Researcher: The binder covers a lysine-rich helix and the loop after it on an ARMT1-like metal-binding domain protein from Methanobacteriales, annotated as a damage-control phosphatase.

The target sequence is MKVYYECAPCFLRQAKEALDLATDNQSLKMEIMEELVGVVYNDFHKGAVSNVVGTRIHRIIKDRTENEDPYLLEKRKGNEIALKFLPKIKKILIGRNGLETYIKAAITGNLIDFGALGVNFDVEKAICKNMEKEIALNQIDELENELKSAKNVLYLADNSGEIVFDKLLIEKLKDYNVDVTVALKEKPILNDACIEDAVQIGLDEVAKLVSTGTDSIGILYADISEEFKKIFEEADLVISKGLGNYEGITEMELGDKPVFCLFNVKCNAVAKSVGANVGDNVVLEL

The starting binder, with 63 residues, is VKDLDFSEVDEDGDNPILDYFAYLEELGIDDDELDAAFDEVYDRGITDQAAFIEAYKAAVRRL

Here is the predicted structure of the unmutated complex.
């Protein structure tokens, strides 16, 4: 996805959040932020790729702070909170064994950003509300048709915590006699799940886990390993979770490969890109 | 809990599992015990709602 004008302040807001998690050294935060304002000034232009700019920013933060995982504690907390609310989702799923219900559960896991939750955020209420909500862009029938003829499904994971709810959808996908491979980050970037985070919640019990070979935001084709490029090319169907993966995949040549993006629309830039409203749940073929 | 009366829950409602759980919580049964009983039945792989409800009733009565 190319940048929108709203992305410039968004890059700096995320940079501040990451700096605050990475270090308590106030003079270092100031020095790095001065550098990052320069990066945004030089790299933010019409036609710039959003994930390239964001990836560079967060690599600088990790390098300059000497902190390889600023979100380590948030990722652990995210998995713990999601596991606590997993029984609520399971109760909703009993008696509603349709693919749509499991997709809504996975998107609800994308909605819950444990790094952005306020102290008074009612997680149960958010779960129930989003499970009842209609999917605004709804290509589930097309996705189900692809599942019926697929064999090798590639599932692009997004965040820690979110992967707990993704596990329910991945288990459901086995009803279509498909082999599911889950792609995770090689090294930490934001609150994105790595293989270790997925193993912590037992995701390896229901799917094969692979690394993207990188710490990029979403999928940057130049940055992924040759091993992952082969896995992506061999997949019959791709299910992509979250905004970062959507942003990355929109820059790729997909040919006839079926790719479905599942996410909650969290910002105006993405809302404009897909033709939806902020807060909408989407299931979109690219 | 042996003396539970499940006749107060509408089994034809939109999600009778949630209604059963809410009813049991109102009776003061501990949520962790209710979740443990649920997981015991869920792990059997029962997906038919009527069959799940009957298995869940039996599990809760053993609390």
């Amino acid at each position: 996805m190319k940048v929108y004008y709203e992305c410039a302040p968004c890059f700096l807001r995320q940079a501040k959040e990451a700096l605050d998690l990475a270090t308590d050294n106030q003079s270092l935060k100031m020095e790095i932020m001065e550098e990052l304002v320069g990066v945004v000034y030089n790299d933010f232009h019409k036609g710039a790729v959003s994930n390239v700019v964001g990836t560079r920013i967060h690599r600088i933060i990790k390098d300059r702070t000497e902190n390889e995982d600023p979100y380590l504690l948030e990722k652990r907390k995210g998995n713990e909170i999601a596991l606590k609310f997993l029984p609520k989702i399971k109760k909703i799923l009993i008696g509603r064994n349709g693919l749509e219900t499991y997709i809504k559960a996975a998107i609800t896991g994308n909605l819950i950003d444990f790094g952005a939750l306020g102290v008074n955020f009612d997680v149960e209420k958010a779960i129930c509300k989003n499970m009842e909500k209609e999917i605004a862009l709804n290509q589930i029938d097309e996705l189900e048709n692809e599942l019926k003829s697929a064999k090798n499904v590639l599932y692009l994971a997004d965040n820690s915590g979110e992967i707990v709810f993704d596990k329910l959808l991945i288990e459901k996908l086995k009803d279509y006699n498909v082999d599911v491979t889950v792609a995770l980050k090689e090294k930490p970037i934001l609150n994105d799940a790595c293989i270790e985070d997925a193993v912590q919640i037992g995701l390896d019990e229901v799917a094969k886990l692979v690394s993207t070979g990188t710490d990029s935001i979403g999928i940057l084709y130049a940055d992924i390993s040759e091993e992952f490029k082969k896995i992506f090319e061999e997949a019959d169907l791709v299910i992509s979770k979250g905004l970062g993966n959507y942003e990355g995949i929109t820059e790729m040549e997909l040919g006839d490969k079926p790719v479905f993006c599942l996410f909650n629309v969290k910002c105006n830039a993405v809302a404009k890109s897909v033709g939806a409203n902020v807060g909408d749940n989407v299931v979109l073929e690219l | 809990v042996k003396d539970l009366d499940f006749s107060e829950v509408d089994e034809d409602g939109d999600n009778p599992i949630l209604d059963y759980f809410a009813y049991l919580e109102e009776l003061g049964i501990d949520d962790d015990e209710l979740d443990a009983a649920f997981d015991e039945v869920y792990d059997r792989g029962i997906t038919d709602q009527a069959a799940f409800i009957e298995a869940y009733k039996a599990a809760v009565r053993r609390l």

How do they meet?

Modeller: Mainly, the binder's Ile17, Leu18, Phe21, Phe38, Tyr42 and Phe52 lie against the target's Lys88, Lys90, Lys91 and Ile94, while binder Asp35 forms a salt bridge with Lys91. All structures and effects on binding here come from prediction, not experiment. We compare each mutant with the reference, the best design so far.

Researcher: What happens with Ile17Asp in helix 1 and Tyr42Ile in helix 2?

Modeller: The modelled interface deteriorates, and the binder's placement becomes uncertain. Ile17 rested on the target's Lys91 and Ile94, and Tyr42 on Lys90 and Ile94. A charge beside a hydrophobic residue or the loss of a broad ring could be responsible.

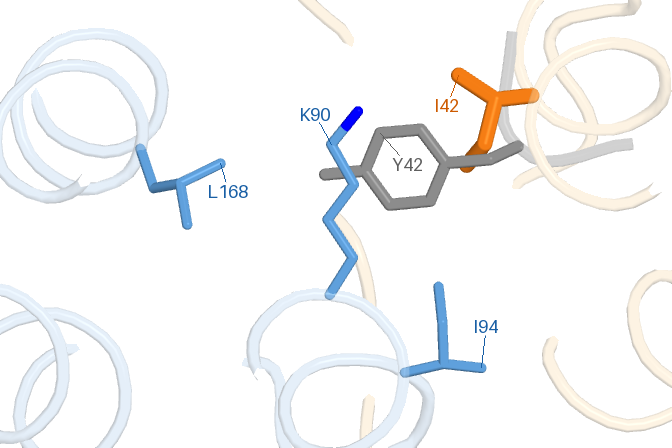
Tyr42Ile overlaid on the earlier pose near Lys90, Ile94 and Leu168, with the old side chain gray, the new orange and target residues blue. Dashes in these pictures mark polar contacts in a single prediction; the discussion ignores those that don't recur across predictions.

Researcher: And Phe38Tyr, in helix 2?

Modeller: It is disfavored by the calculation, with no reliable pose. Phe38 packs against the target's Lys90, Lys91 and Ile94. Lysine stems are nonpolar, so this snug site may not accommodate an added hydroxyl.

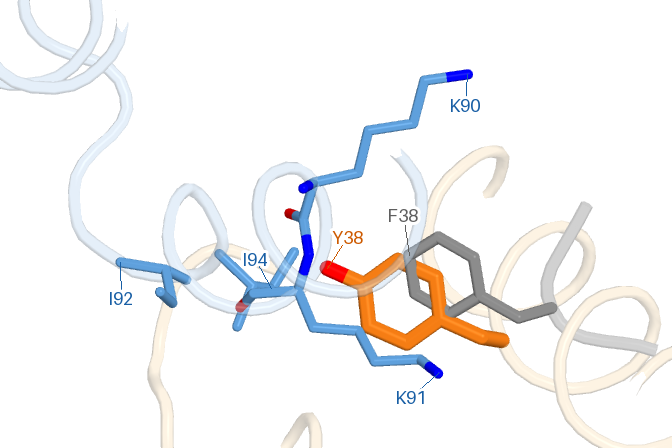
Phe38Tyr with target Lys90, Lys91, Ile92 and Ile94.

Researcher: What about Phe21Gln, in helix 1?

Modeller: The calculation rates it about level, so the reference stays. Phe21 leaned on target Lys91, but the mutant's pose is too doubtful to say what glutamine does there.

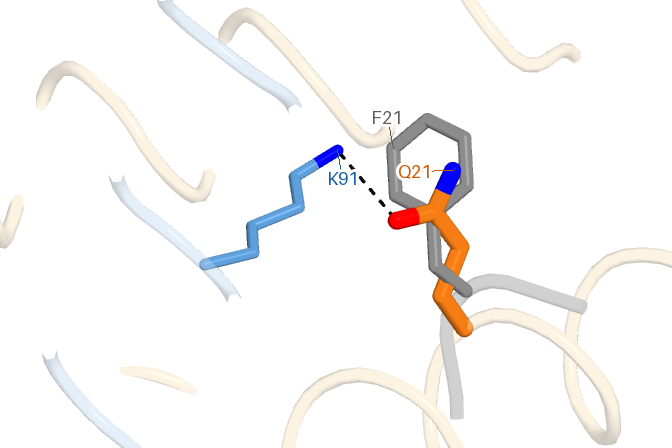
Phe21Gln beside target Lys91.

Researcher: Suppose helix 1 takes Ile17Leu and Phe21Tyr.

Modeller: The modelled interface holds steady, and neither is adopted. Leu17 keeps the contact with target Ile94 but not Lys91, while Tyr21 lies on Lys91 as phenylalanine did. Both preserve the original side chain's character.

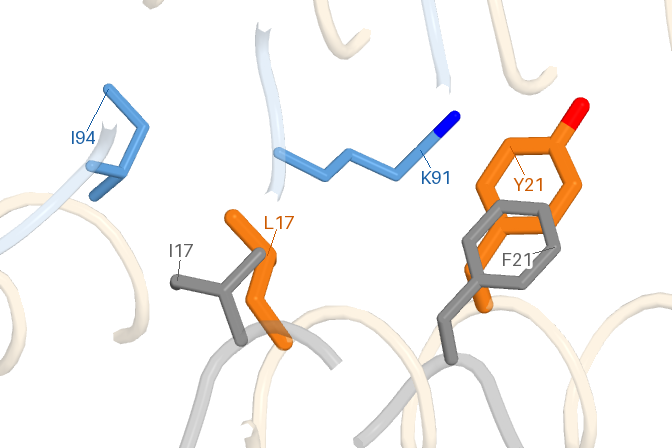
Ile17Leu and Phe21Tyr with target Lys91 and Ile94.

Researcher: And Ile17Leu with the loop mutation Asn15Tyr?

Modeller: The modelled interface improves, making this the reference. Asn15 only grazed the target's Lys91 and Ile92, whereas Tyr15 packs against Ile92, Arg96 and Glu132 and hydrogen-bonds to Arg96. Leu17 again touches Ile94. The wider footprint plausibly helps, though neither mutation appears alone. Binder Asp14 now sits near the like-charged target Glu132.

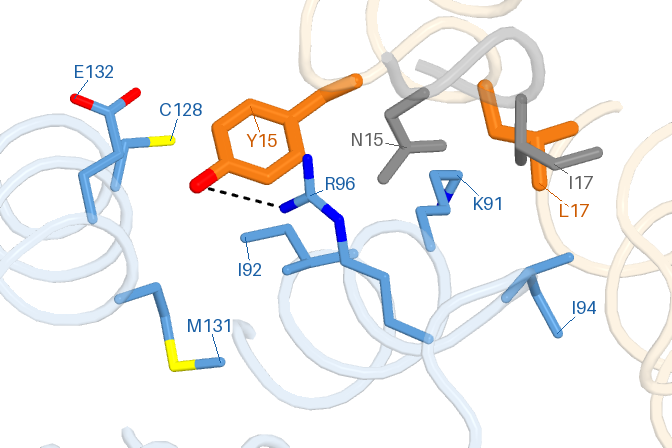
Asn15Tyr and Ile17Leu with target residues including Ile92, Ile94, Arg96 and Glu132.

Researcher: How does Thr47Asn fare, in the loop before helix 3?

Modeller: It leaves the modelled interface about as good and is not kept. Thr47 made a backbone-to-backbone hydrogen bond with target Gly95 and touched Asn97. Asn47 keeps that touch and has a backbone hydrogen bond to Asn97 instead, apparently an even trade.

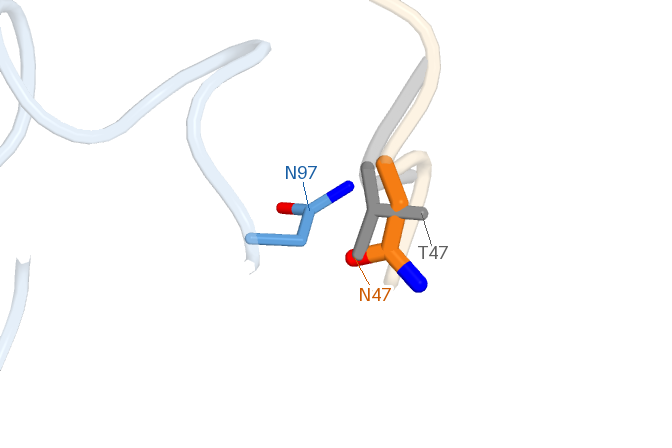
Thr47Asn beside target Asn97.

Researcher: What of Asp14Asn, Tyr15Leu, Tyr42Gln and Phe52Tyr together?

Modeller: They are strongly disfavored by the calculation, and no dependable pose emerges. Leucine cannot supply Tyr15's side-chain hydrogen bonding, while Tyr42 and helix 3's Phe52, both on target Ile94, become more polar. Asp14 had a backbone hydrogen bond to target Arg96. The blame cannot be divided.

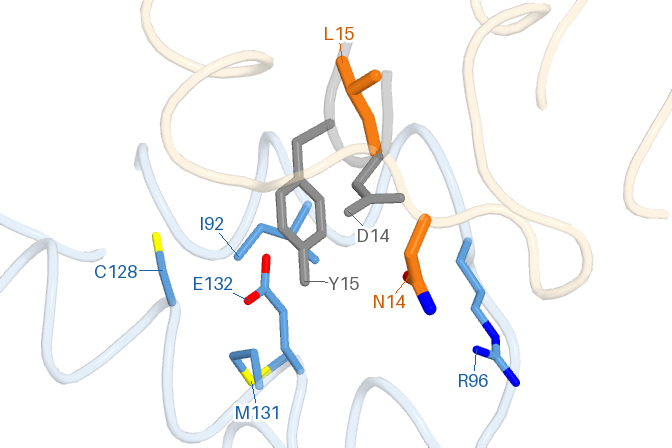
Tyr15Leu and Asp14Asn with target Ile92, Arg96, Cys128, Met131 and Glu132.

Researcher: What does Phe21His do?

Modeller: It is favored by the calculation and joins the reference. His21 retains phenylalanine's packing on target Lys91 and adds a hydrogen bond, although binder Thr47 stops packing on Asn97. A compact ring with an accepting nitrogen may suit this lysine in a way that glutamine and tyrosine do not.

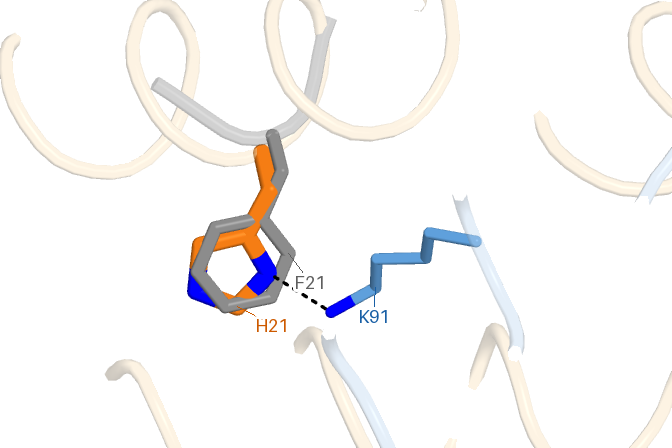
Phe21His beside target Lys91.

Researcher: And Glu33Ala in helix 2 with Ala58Glu in helix 3?

Modeller: The calculation is essentially indifferent, so the reference stands. Neither position has a lasting target contact, before or after. Elsewhere, binder Tyr15 gains packing on Cys128 and a hydrogen bond to Glu132, and binder Asp39 a salt bridge with Lys90, without net benefit.

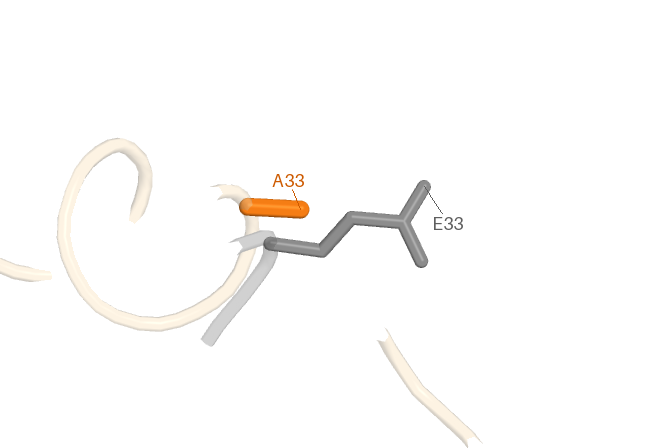
Glu33Ala, with no target residue near enough to draw.

Researcher: How about Glu11Asp and Gly13Ala in the first loop, plus Asp39Gln in helix 2?

Modeller: The modelled interface improves, and all three are carried forward. Asp39 scarcely reached target Lys90, whereas Gln39 hydrogen-bonds to it, perhaps through its greater length. The loop positions have no consistent target contact either way, but could affect loop shape, so the credit is unresolved.

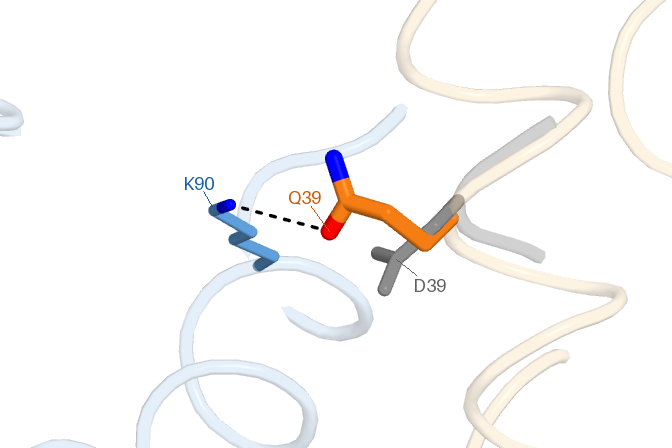
Asp39Gln beside target Lys90.

Researcher: What follows from Asp14Glu, Phe38Tyr and Phe52Ser?

Modeller: The modelled interface deteriorates sharply, leaving no trustworthy pose. Phe38Tyr was already disfavored alone, and serine removes Phe52's ring from target Ile94. Glu14 also retains the negative charge that lay near target Glu132. Their individual shares are unknown.

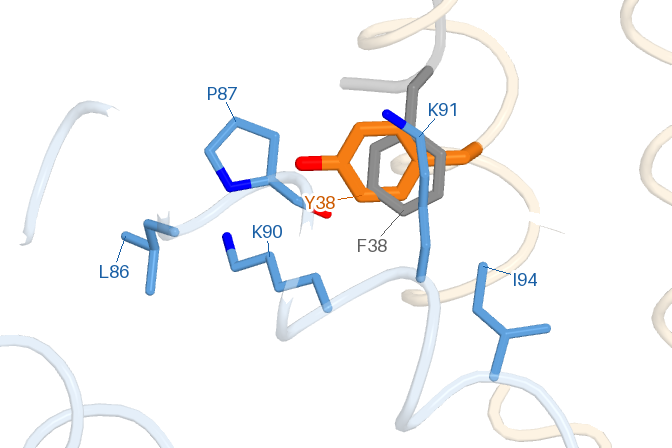
Phe38Tyr with target Leu86, Pro87, Lys90, Lys91 and Ile94.

Researcher: And Leu17Trp, Leu18Ile, Asp35Met and Gln39Asp, across helices 1 and 2?

Modeller: This mutant is heavily disfavored, and the calculation cannot place it with confidence. Tryptophan may crowd Leu17's site on target Lys91 and Ile94, and isoleucine reshapes the side chain lying on Lys88, Lys91 and Ile92. Methionine cannot form Asp35's salt bridge with Lys91, and Gln39's bond to Lys90 is given up. Any of these could contribute.

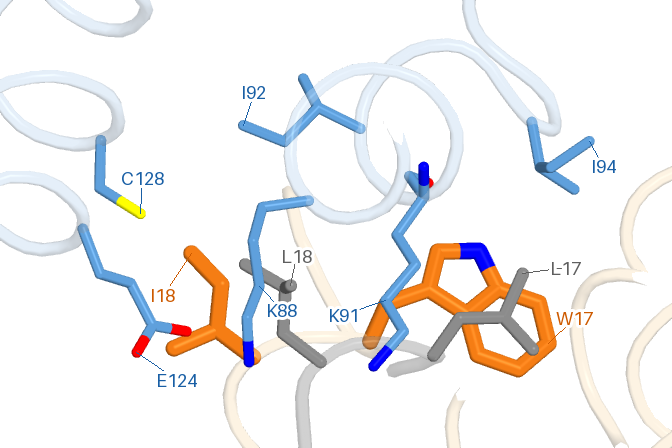
Leu17Trp and Leu18Ile with target residues including Lys88, Lys91, Ile92 and Ile94.

Researcher: What about Lys2Pro, Asp14Pro, Glu26Ser and Ala58Glu?

Modeller: The calculation favors them, and all enter the reference. Pro14 keeps aspartate's backbone hydrogen bond to target Arg96 while removing the negative charge near Glu132, and it may stiffen the loop. The other positions make no persistent target contact before or after. Relief of repulsion is plausible, but Asp14Pro is not isolated.

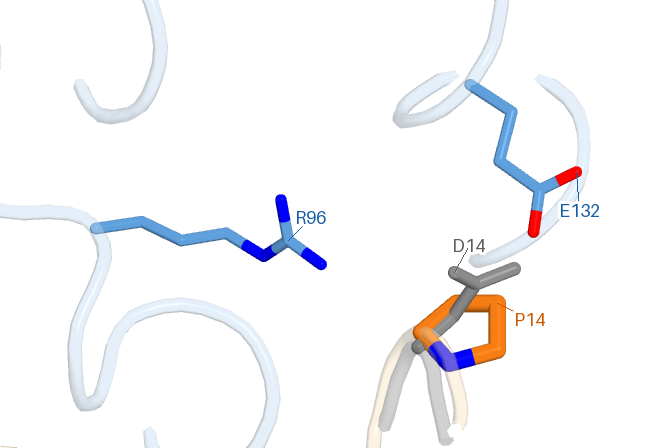
Asp14Pro with target Arg96 and Glu132.

Researcher: And Pro14Leu, Asp35Trp and Thr47Asn?

Modeller: Here the modelled interface deteriorates greatly, and the pose is unresolved. Asp35 touched target Pro87 and paired with Lys91, and bulky tryptophan cannot replace that charge. Leucine may loosen the loop where Pro14 bonded to Arg96. Thr47Asn, beside target Gly95 and Asn97, was neutral earlier, making it the less likely cause.

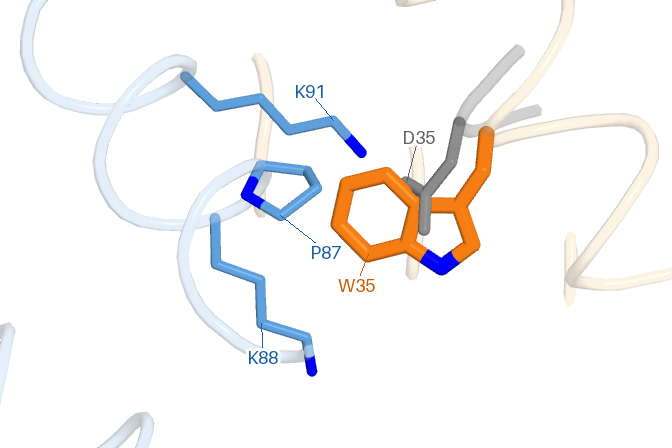
Asp35Trp with target Pro87, Lys88 and Lys91.

Researcher: What does Leu17Glu do alone?

Modeller: It is strongly disfavored by the calculation, with no credible placement. Leu17 packed on the target's Lys91 and Ile94. Despite the nearby lysine, this site appears to need nonpolar packing rather than a carboxylate, which also fits the Ile17Asp mutant.

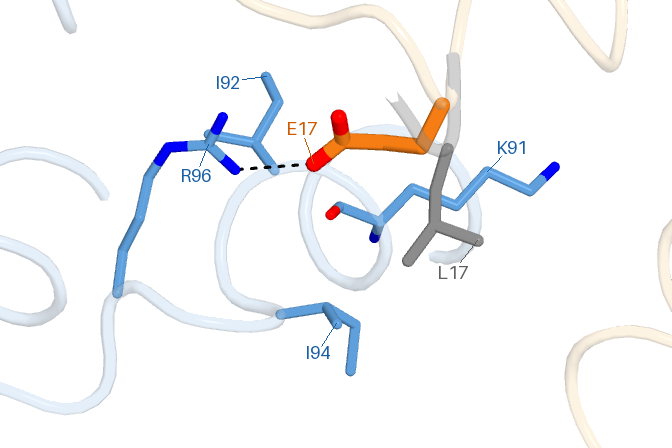
Leu17Glu with target Lys91, Ile92, Ile94 and Arg96.

Researcher: And Asp3Gly, Leu4Ile and Glu8Pro, near the binder's N-terminus?

Modeller: The modelled interface is effectively unchanged, so they are left out. These loop positions have no regular target contact with either set of side chains.

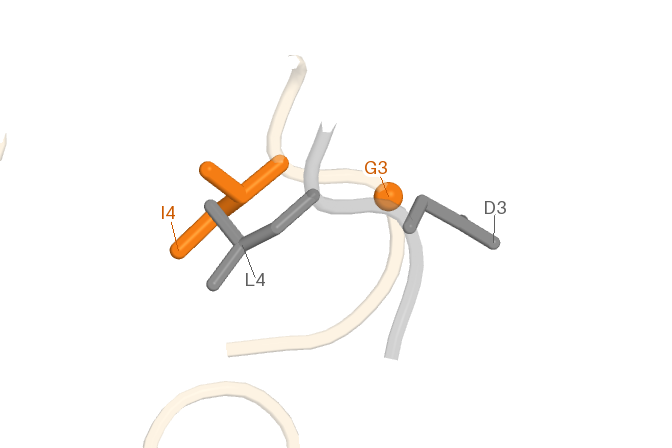
Asp3Gly and Leu4Ile, with no target residue within drawing range.

Researcher: Which design is best overall?

Modeller: The reference carrying Lys2Pro, Glu11Asp, Gly13Ala, Asp14Pro, Asn15Tyr, Ile17Leu, Phe21His, Glu26Ser, Asp39Gln and Ala58Glu. The calculation favors it far above the start and is confident of its interface.

Its sequence is VPDLDFSEVDDDAPYPLLDYHAYLESLGIDDDELDAAFQEVYDRGITDQAAFIEAYKEAVRRL

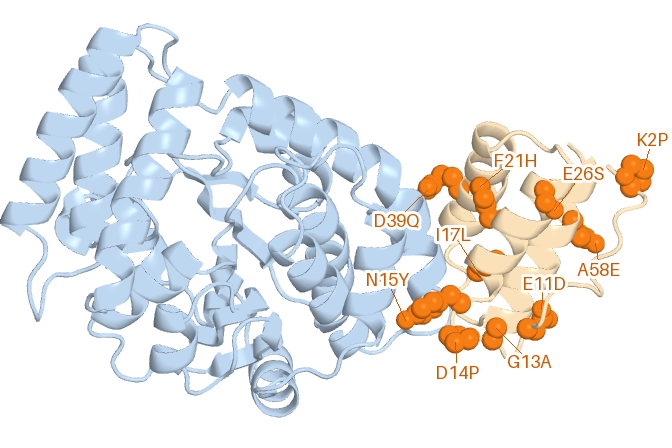
The final complex, with the target pale blue, the binder pale orange and side chains that differ from the start as orange spheres.

Researcher: What does this target want from a binder?

Modeller: The predictions favor nonpolar packing around the target's Ile94 and lysine stems, supplied by the binder's Leu17, Leu18, Phe38, Tyr42 and Phe52. Around that core, they favor polar partners for the lysine tips: His21 and Asp35 for Lys91, and Gln39 for Lys90. In the binder's loops, Tyr15 spreads over the target's Ile92, Arg96, Cys128 and Glu132, uncharged Pro14 bonds through the backbone to Arg96, and Thr47 meets Gly95 and Asn97.

The clearest things to avoid are an acid at binder position 17 and a hydroxyl on Phe38. Combined mutations also suggest caution about replacing the rings at 15, 42 and 52, adding bulk at 17, losing the charge at 35, or putting a negative charge near the target's Glu132.